The target is the ribosomal silencing factor RsfS from Chlamydiota.

Target sequence: MSNRDLNYLNLIAQAIFDKKGYNILALDVRGLSSITDYVVIAEGSVDRHVMALARCIEEELRKRDLKPLYREGGKVGDWVVLDYGFVMVHLFQPGVREKYCLEELWQEAKIVDLSIQV

Starting minibinder sequence: MSEERRRSEDLIVFLKRLEEIVQKVKSNGDNNPQFIAFLKYFAARLRREAKNDEEAMKLLEKVEKAIEELA

Predicted complex (target, then binder):
Amino acid sequence: MSNRDLNYLNLIAQAIFDKKGYNILALDVRGLSSITDYVVIAEGSVDRHVMALARCIEEELRKRDLKPLYREGGKVGDWVVLDYGFVMVHLFQPGVREKYCLEELWQEAKIVDLSIQV
Amino acid sequence: MSEERRRSEDLIVFLKRLEEIVQKVKSNGDNNPQFIAFLKYFAARLRREAKNDEEAMKLLEKVEKAIEELA
Repeated sequence: MSNRDLNYLNLIAQAIFDKKGYNILALDVRGLSSITDYVVIAEGSVDRHVMALARCIEEELRKRDLKPLYREGGKVGDWVVLDYGFVMVHLFQPGVREKYCLEELWQEAKIVDLSIQV
Repeated sequence: MSEERRRSEDLIVFLKRLEEIVQKVKSNGDNNPQFIAFLKYFAARLRREAKNDEEAMKLLEKVEKAIEELA
């Protein structure tokens, strides 16, 4: 994993943490499929919180001239996906993460050691 | 095993897991249109990877059919 990739993963995780998102997990999925290189999963407590987490991520990455290739879910806010190509970010309300079980797609993934400033 | 064959086997496992998720969504009766749209997007992304692998392509087509049945 490059230092550039890790820096972006840390920026995403920091944005989530600063906005009080929780259960933040980053997965290295290179070699499991070619869809993306990394997956970030996190939770917000309610629909508006999940949407706020998504906006914070988008604002931080826009400062680096990055826009999502695809986004979905923001109208309801129980789940939001932001696909940047090299990383796919999934944000959930509690309970919804278990309902969809998306992390089961990447059971063999290595967990990325994130550096979040507390 | 060669790296190409290992990637094909990993893709087959990935597609089987995706089918299981689709079947779970179907059995729950929870048809969130936004999540279904994502599943279609995700399957379209996988098609590029599967297109030269006959076994993967057959499984992807099964997944795509299952997704259409949700709609």

Every statement about binding here rests on the evaluation of predicted structures, so structures and outcomes alike are computed rather than measured.

The first candidate carries Asp10Ile in helix 1 of the binder, where the aspartate only grazes target Gly31 and Leu32. Predicted binding is stronger than for the starting design, and this candidate becomes the incumbent, the design on which further changes are made. The isoleucine rests against target Leu32, while binder Glu49 stops packing against target Ser34. A nonpolar side chain probably suits the leucine better than a carboxylate, which is costly to remove from water.

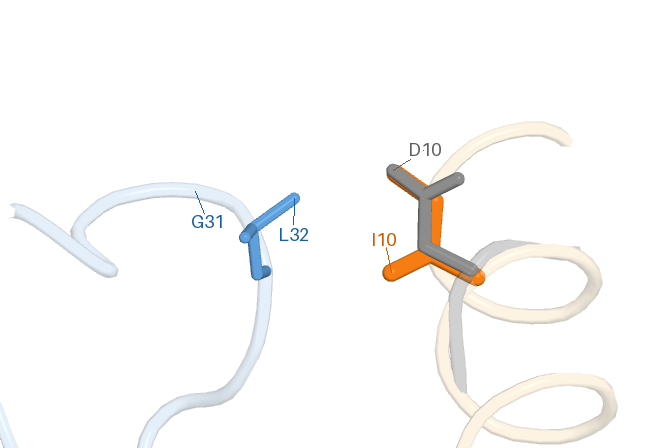
Asp10Ile beside target Gly31 and Leu32, with the old side chain in gray, the new one in orange and target residues in blue. Only one of the repeated predictions is pictured each time, with dashes for its possible hydrogen bonds; a bond that most other predictions lack is treated as absent in the text.

The next candidate combines Val25Met in helix 1 with Glu49Gln in helix 2. The valine lies against target Tyr100, and the glutamate hydrogen-bonds to the side chain and backbone of target Ser34. Predicted affinity decreases. Met25 still meets Tyr100, but Gln49 loses the backbone bond, and binder Phe42 parts from target Met88 and Trp106. Either change could be responsible.

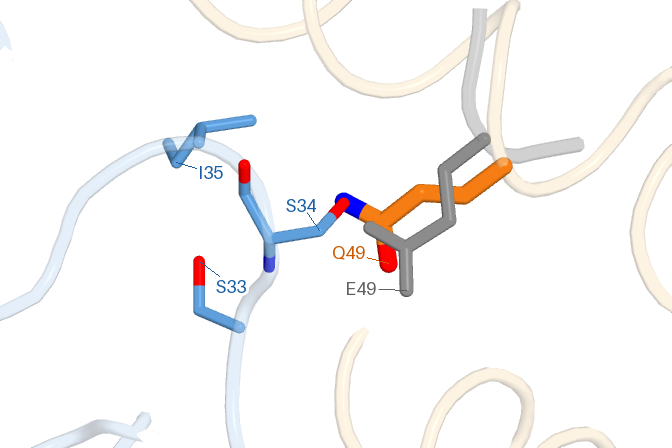
Glu49Gln with target Ser33, Ser34 and Ile35.

Val25Met is then made alone, again replacing the valine that touches target Tyr100. The change is expected to hurt even with binder Glu49 intact. Methionine keeps the tyrosine contact and binder Gln34 gains one with target Trp79, so the contacts do not explain the result. The site may prefer a compact side chain to a long, flexible one.

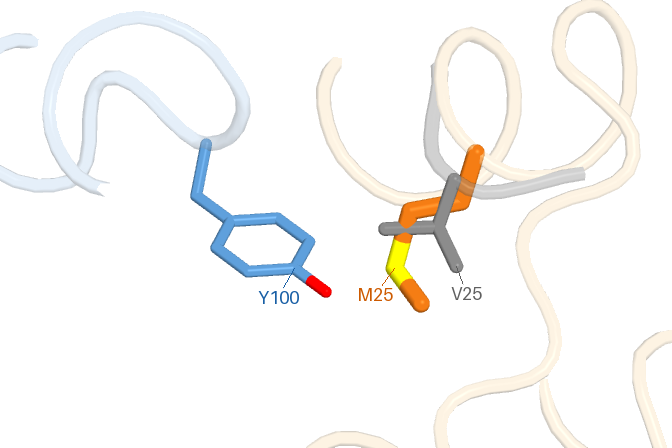
Val25Met next to target Tyr100.

Asn32Phe alters the loop between the binder's helices, where the asparagine hydrogen-bonds to target Asp78. Predicted binding is far weaker. The ring lies against target Asp78, Val96 and Tyr100 but cannot supply that bond. Hydrogen bonds from binder Asp30 to target Tyr100 and from binder Glu49 to the backbone of target Ser34 also disappear, although other polar contacts form. A bulky nonpolar group beside a carboxylate plausibly costs more than its packing returns.

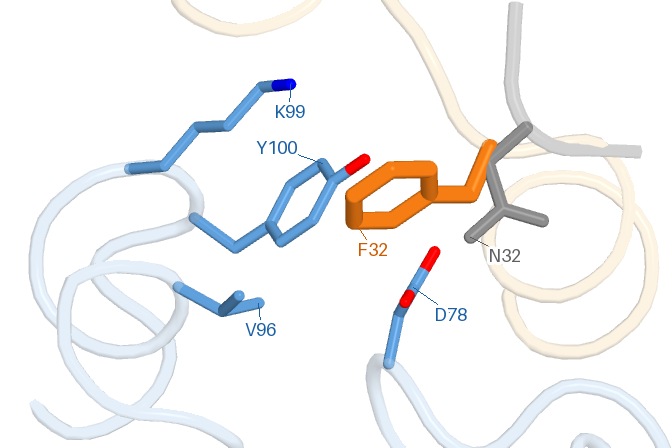
Asn32Phe among target Asp78, Val96, Lys99 and Tyr100.

Ile21Tyr and Asn32Asp are introduced together. The isoleucine, in helix 1, contacts target Leu102 and Leu105, and the asparagine is bonded to target Asp78. Predicted affinity increases, and both changes join Asp10Ile in the new incumbent. Tyr21 retains the leucine contacts, reaches target Tyr100 and hydrogen-bonds to its backbone. Binder Asp32 makes a backbone hydrogen bond with Tyr100, though it sits near the like charge of Asp78. Binder Lys24 forms a salt bridge with target Glu104, and binder Asn28 engages target Lys99, which loses its salt bridge to binder Asp30. The tyrosine's blend of packing and hydrogen bonding is an attractive explanation, but the two changes cannot be credited separately.

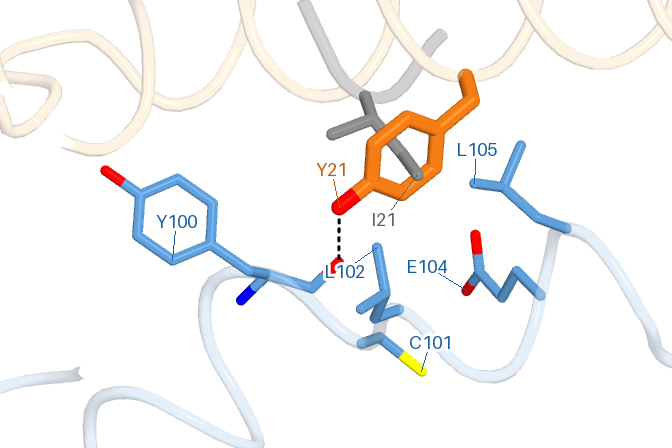
Ile21Tyr with target Tyr100, Cys101, Leu102, Glu104 and Leu105.

In helix 1, Phe14Ser replaces a ring that leans on target Trp106. Predicted affinity falls sharply. The serine hydrogen-bonds to the backbone of target Leu32 but leaves the tryptophan, and binder Leu18 and Phe42 lose contact with target Leu105 and Met88, respectively. The new bond seems a poor exchange for this nonpolar packing.

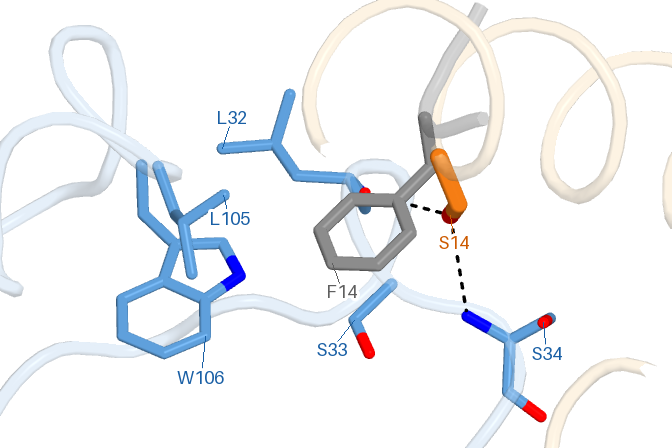
Phe14Ser amid target Leu32, Ser33, Ser34, Leu105 and Trp106.

Phe38Trp and Glu49Gln both lie in helix 2. The phenylalanine sits on target strand residues Trp79, Val81, Met88 and His90, whereas in this incumbent the glutamate only brushes target Ser34. Predicted binding is essentially unchanged, and the incumbent stays. Trp38 keeps the ring's partners and adds target Tyr70 and Leu102, while Gln49 remains peripheral. The surface appears to have room for a larger ring without clearly rewarding it.

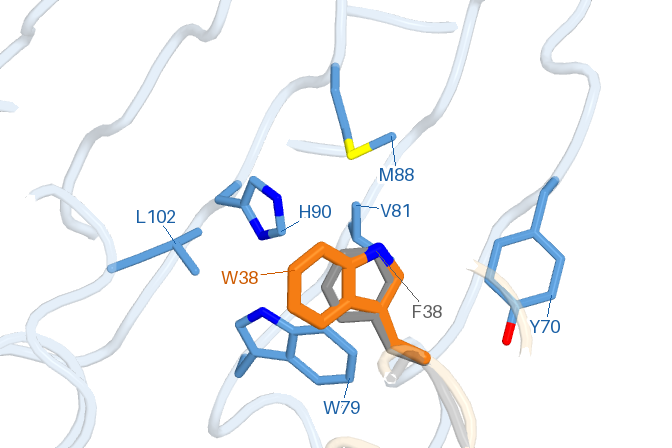
Phe38Trp against target Tyr70, Trp79, Val81, Met88, His90 and Leu102.

Another candidate pairs Arg17Leu in helix 1 with Gln34Val in helix 2. The arginine forms a salt bridge with target Glu108; the glutamine lies along target Glu72 and Gly73 and hydrogen-bonds to the former. Together the changes are expected to hurt. Leu17 scarcely reaches target Leu105, and Val34 gains target Trp79 but gives up the hydrogen bond. Binder Asn28 also releases target Lys99. Loss of the salt bridge is a plausible cause, though it is not tested alone.

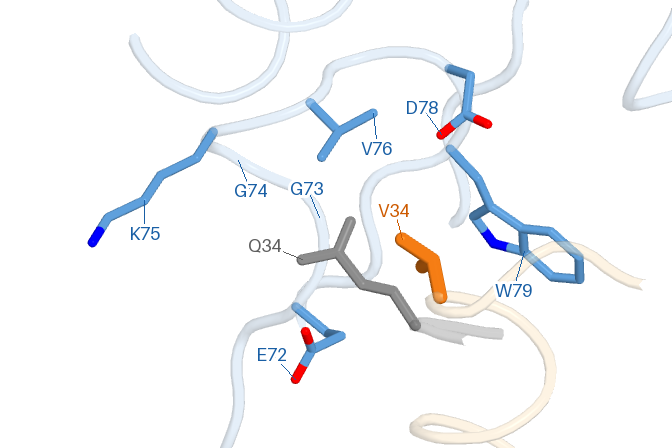
Gln34Val near target Glu72 through Val76, Asp78 and Trp79.

Gln34Val is next combined with Asp30His. The loop aspartate has a backbone hydrogen bond with target Lys99, and the glutamine has its bond to target Glu72. Predicted affinity stays about level, so neither change is retained. His30 lies against target Lys99 and Tyr100, and Val34 against target Gly73 and Trp79. Binder Asp32 gains polar contacts with Lys99 and Tyr100 as binder Asn28 and Asn31 lose theirs, which suggests that gains and losses roughly cancel.

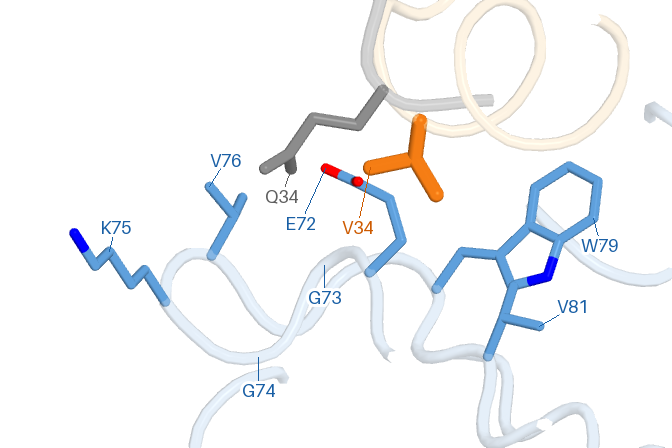
Gln34Val with target Glu72 through Val76, Trp79 and Val81.

Tyr21Phe and Gln34Asn change two hydrogen-bonding residues, the tyrosine linked to the backbone of target Tyr100 and the glutamine linked to target Glu72. The pair gives weaker predicted binding. Phe21 still contacts target Tyr100, Leu102 and Leu105, and Asn34 touches target Glu72, Gly73 and Trp79, but neither makes the former hydrogen bond. Binder Asn31 loses its bond to Tyr100 as well. With packing largely preserved, the polar links probably matter, although their separate shares are unknown.

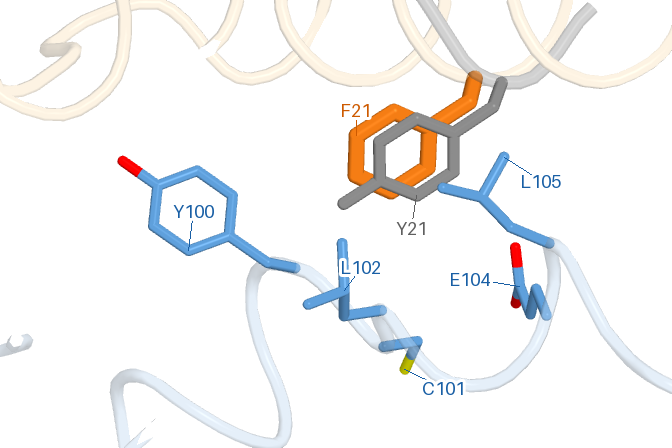
Tyr21Phe beside target Tyr100, Cys101, Leu102, Glu104 and Leu105.

Asp30His now appears by itself, at the loop position whose backbone bonds to target Lys99. Predicted affinity decreases. The histidine again contacts target Lys99 and Tyr100, and binder Asp32 again takes over these partners from binder Asn28 and Asn31. This rearranged network seems less favorable than the incumbent's. Since the same change was neutral alongside Gln34Val, the valine may have compensated in that setting.

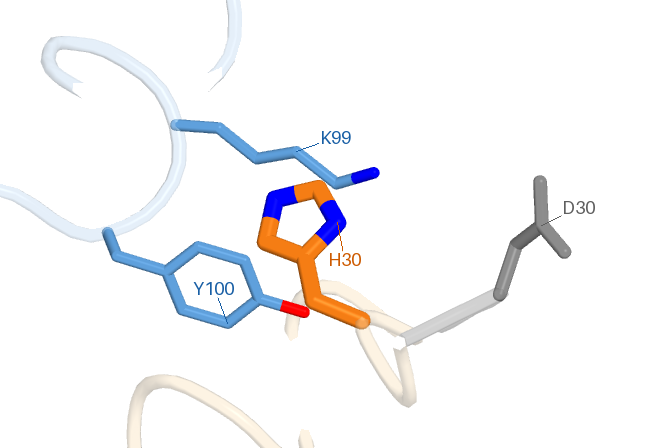
Asp30His with target Lys99 and Tyr100, the old binder superimposed on the new pose.

Phe14Gln returns to the helix 1 ring that contacts target Trp106. Binding is predicted to be weaker. Glutamine hydrogen-bonds to target Ser33 and Ser34, yet the tryptophan contact is gone, and binder Phe42 separates from target Met88. As with serine, though less severely, added hydrogen bonds apparently fail to replace nonpolar contact at this position.

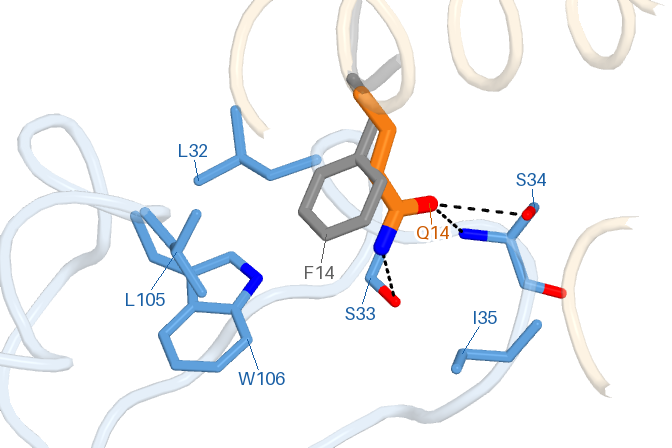
Phe14Gln among target Leu32 through Ile35, Leu105 and Trp106.

Gln34Val and Phe38Trp are made together in helix 2, replacing the glutamine bonded to target Glu72 and the ring seated on target Trp79, Val81, Met88 and His90. There is no appreciable shift in predicted affinity, and the incumbent is kept. Val34 picks up Trp79, while Trp38 leaves it and reaches target Leu102, which binder Tyr21 no longer touches. The changes seem to redistribute packing more than they add to it.

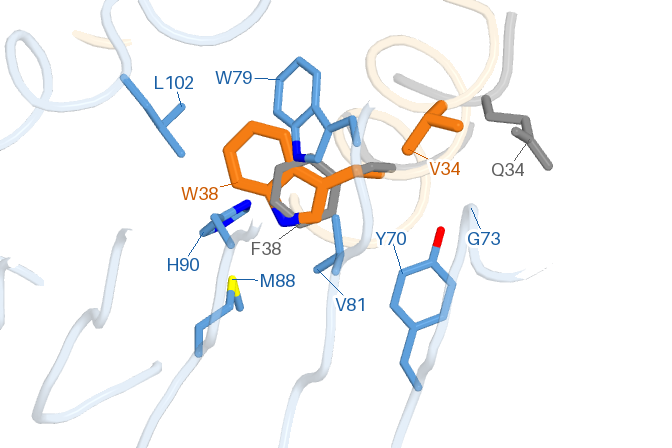
Phe38Trp and Gln34Val with target Tyr70, Gly73, Trp79, Val81, Met88, His90 and Leu102.

Phe38Leu puts an aliphatic side chain in place of the same ring over target Trp79, Val81, Met88 and His90. It is expected to hurt greatly. Leucine keeps the other partners but misses Met88, and farther away binder Tyr21 stops packing against target Tyr100 and binder Asn28 leaves target Lys99. Given the tolerance of tryptophan, this broad patch probably needs a large, flat aromatic group.

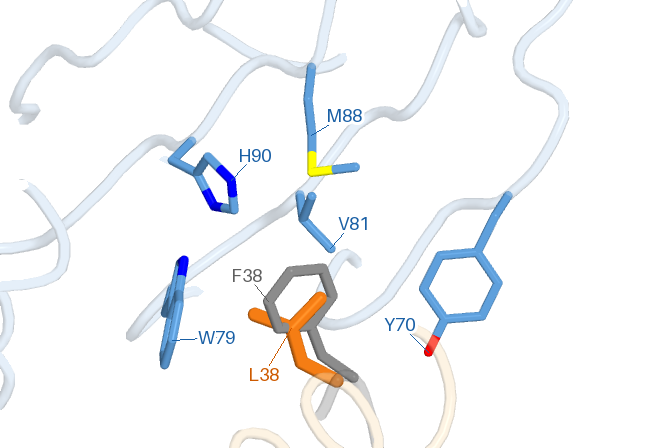
Phe38Leu over target Tyr70, Trp79, Val81, Met88 and His90.

The same exchange in helix 1, Phe14Leu, replaces the partner of target Trp106. Predicted binding is comparable to the incumbent's, and the change is not carried forward. Leucine preserves the tryptophan contact and also touches target Ser33. Set beside serine and glutamine, it suggests that binder position 14 needs hydrophobic bulk but not necessarily a ring.

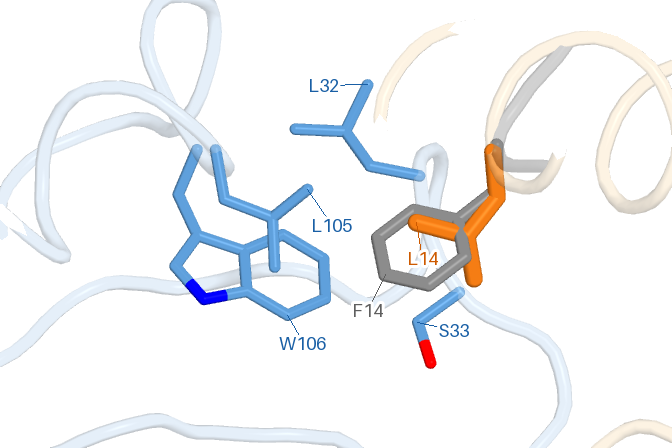
Phe14Leu near target Leu32, Ser33, Leu105 and Trp106.

Phe35Tyr adds a hydroxyl to a helix 2 ring in contact with target Trp79 and Tyr100. A large decrease in predicted affinity follows. The tyrosine keeps both partners, so its own contacts offer no explanation, but binder Asn28 and Asp30 lose their hydrogen bonds with target Lys99. The hydroxyl may be poorly accommodated among the aromatic groups and may displace the neighboring binder loop.

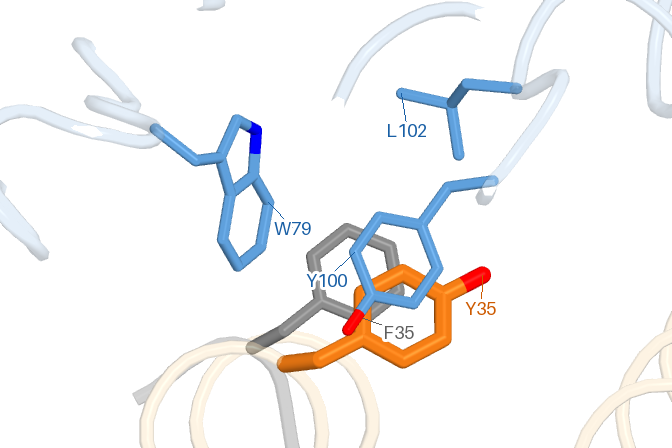
Phe35Tyr with target Trp79, Tyr100 and Leu102.

Phe14Met and Phe38Trp change one ring in each helix, the first touching target Trp106 and the second target Trp79, Val81, Met88 and His90. Predicted binding remains much the same, leaving the incumbent in place. Met14 contacts target Leu105 and Trp106, and Trp38 trades Met88 for target Leu102. Each site keeps its chemical character, hydrophobic at one and aromatic at the other, which likely accounts for the tolerance.

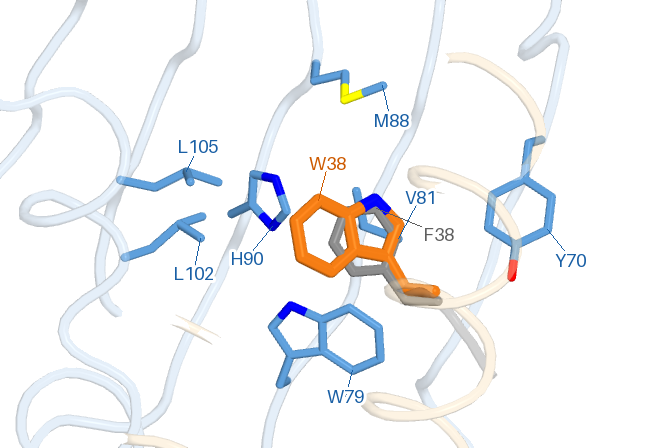
Phe38Trp amid target Tyr70, Trp79, Val81, Met88, His90, Leu102 and Leu105.

In the binder loop, Asn31Tyr replaces a residue that hydrogen-bonds to target Tyr100. This candidate has weaker predicted binding. The new ring makes only glancing contact with Tyr100, binder Val25 loses its packing there, and binder Asn28 disengages from target Lys99. The short amide probably meets a local geometry that the much longer tyrosine cannot.

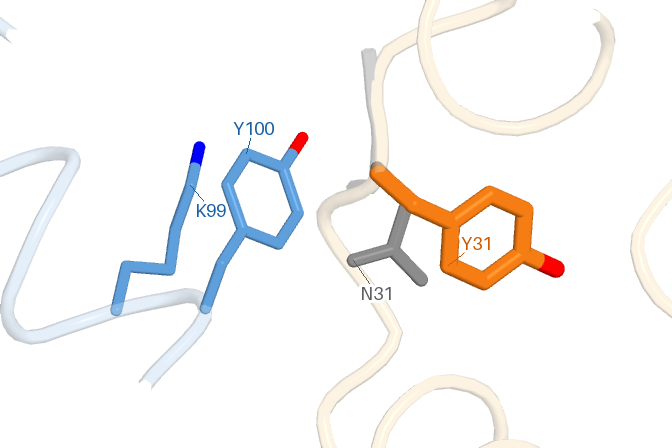
Asn31Tyr beside target Lys99 and Tyr100.

Leu11Pro falls in helix 1, at a leucine that hardly reaches target Ser34. Predicted affinity decreases. Proline is similarly marginal, skimming target Leu32 and Ser34, and binder Gln34 even gains contact with target Lys75, so the contacts do not account for the decline. The likelier cause is strain within the helix, since proline lacks the amide hydrogen needed for helical hydrogen bonding.

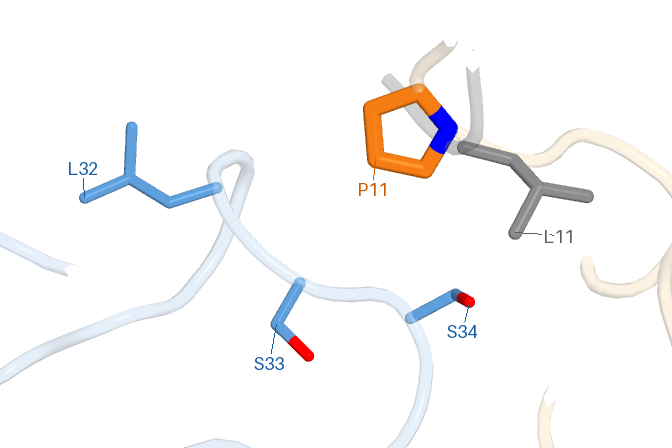
Leu11Pro near target Leu32, Ser33 and Ser34.

The best design overall is the fifth candidate, which carries Asp10Ile, Ile21Tyr and Asn32Asp. Its predicted binding is far stronger than that of the starting design, and its interface is modelled with confidence.

Final sequence: MSEERRRSEILIVFLKRLEEYVQKVKSNGDNDPQFIAFLKYFAARLRREAKNDEEAMKLLEKVEKAIEELA

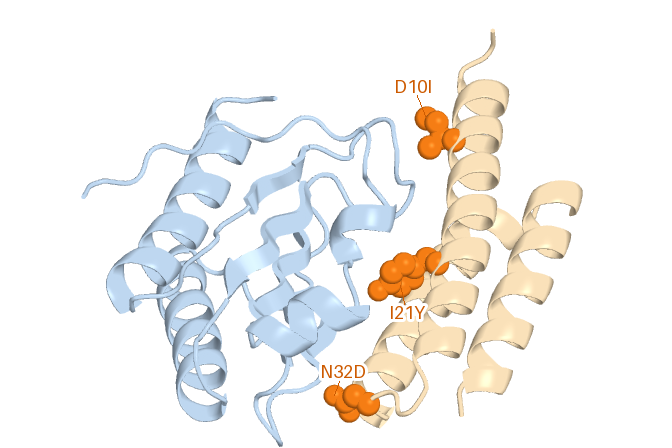
The whole final complex, with the target in pale blue, the binder in pale orange and the side chains changed by Asp10Ile, Ile21Tyr and Asn32Asp as orange spheres.

The predictions favor a binder that presents an aromatic core to RsfS from helix 2. Position 38 calls for a large ring over target Trp79, Val81, Met88 and His90: phenylalanine serves, tryptophan is tolerated in the combinations tried, and leucine is strongly disfavored. Position 35, against target Trp79 and Tyr100, favors phenylalanine well above tyrosine. Binder Tyr41, Phe42, Arg45 and Leu46 extend this face across target Ile35, Tyr70, Asp83 and Met88, although their preferences are untested.

Along helix 1, the predictions favor isoleucine over aspartate at position 10, near target Leu32, and a sizable hydrophobic residue at position 14, against target Trp106. Compact valine is preferred to methionine at position 25. Tyrosine at 21, spanning target Tyr100, Leu102 and Leu105, is favored together with aspartate at 32. Binder Arg17 appears worth keeping opposite target Glu108, though that evidence also comes from paired changes.

In the binder loop, the predictions favor small polar residues at positions 30 to 32 that hydrogen-bond with target Lys99 and Tyr100. The changes to avoid, all expected to weaken binding, are ring-bearing side chains placed singly in that loop, polar residues at position 14, and proline within helix 1, even where it has almost no contact with the target.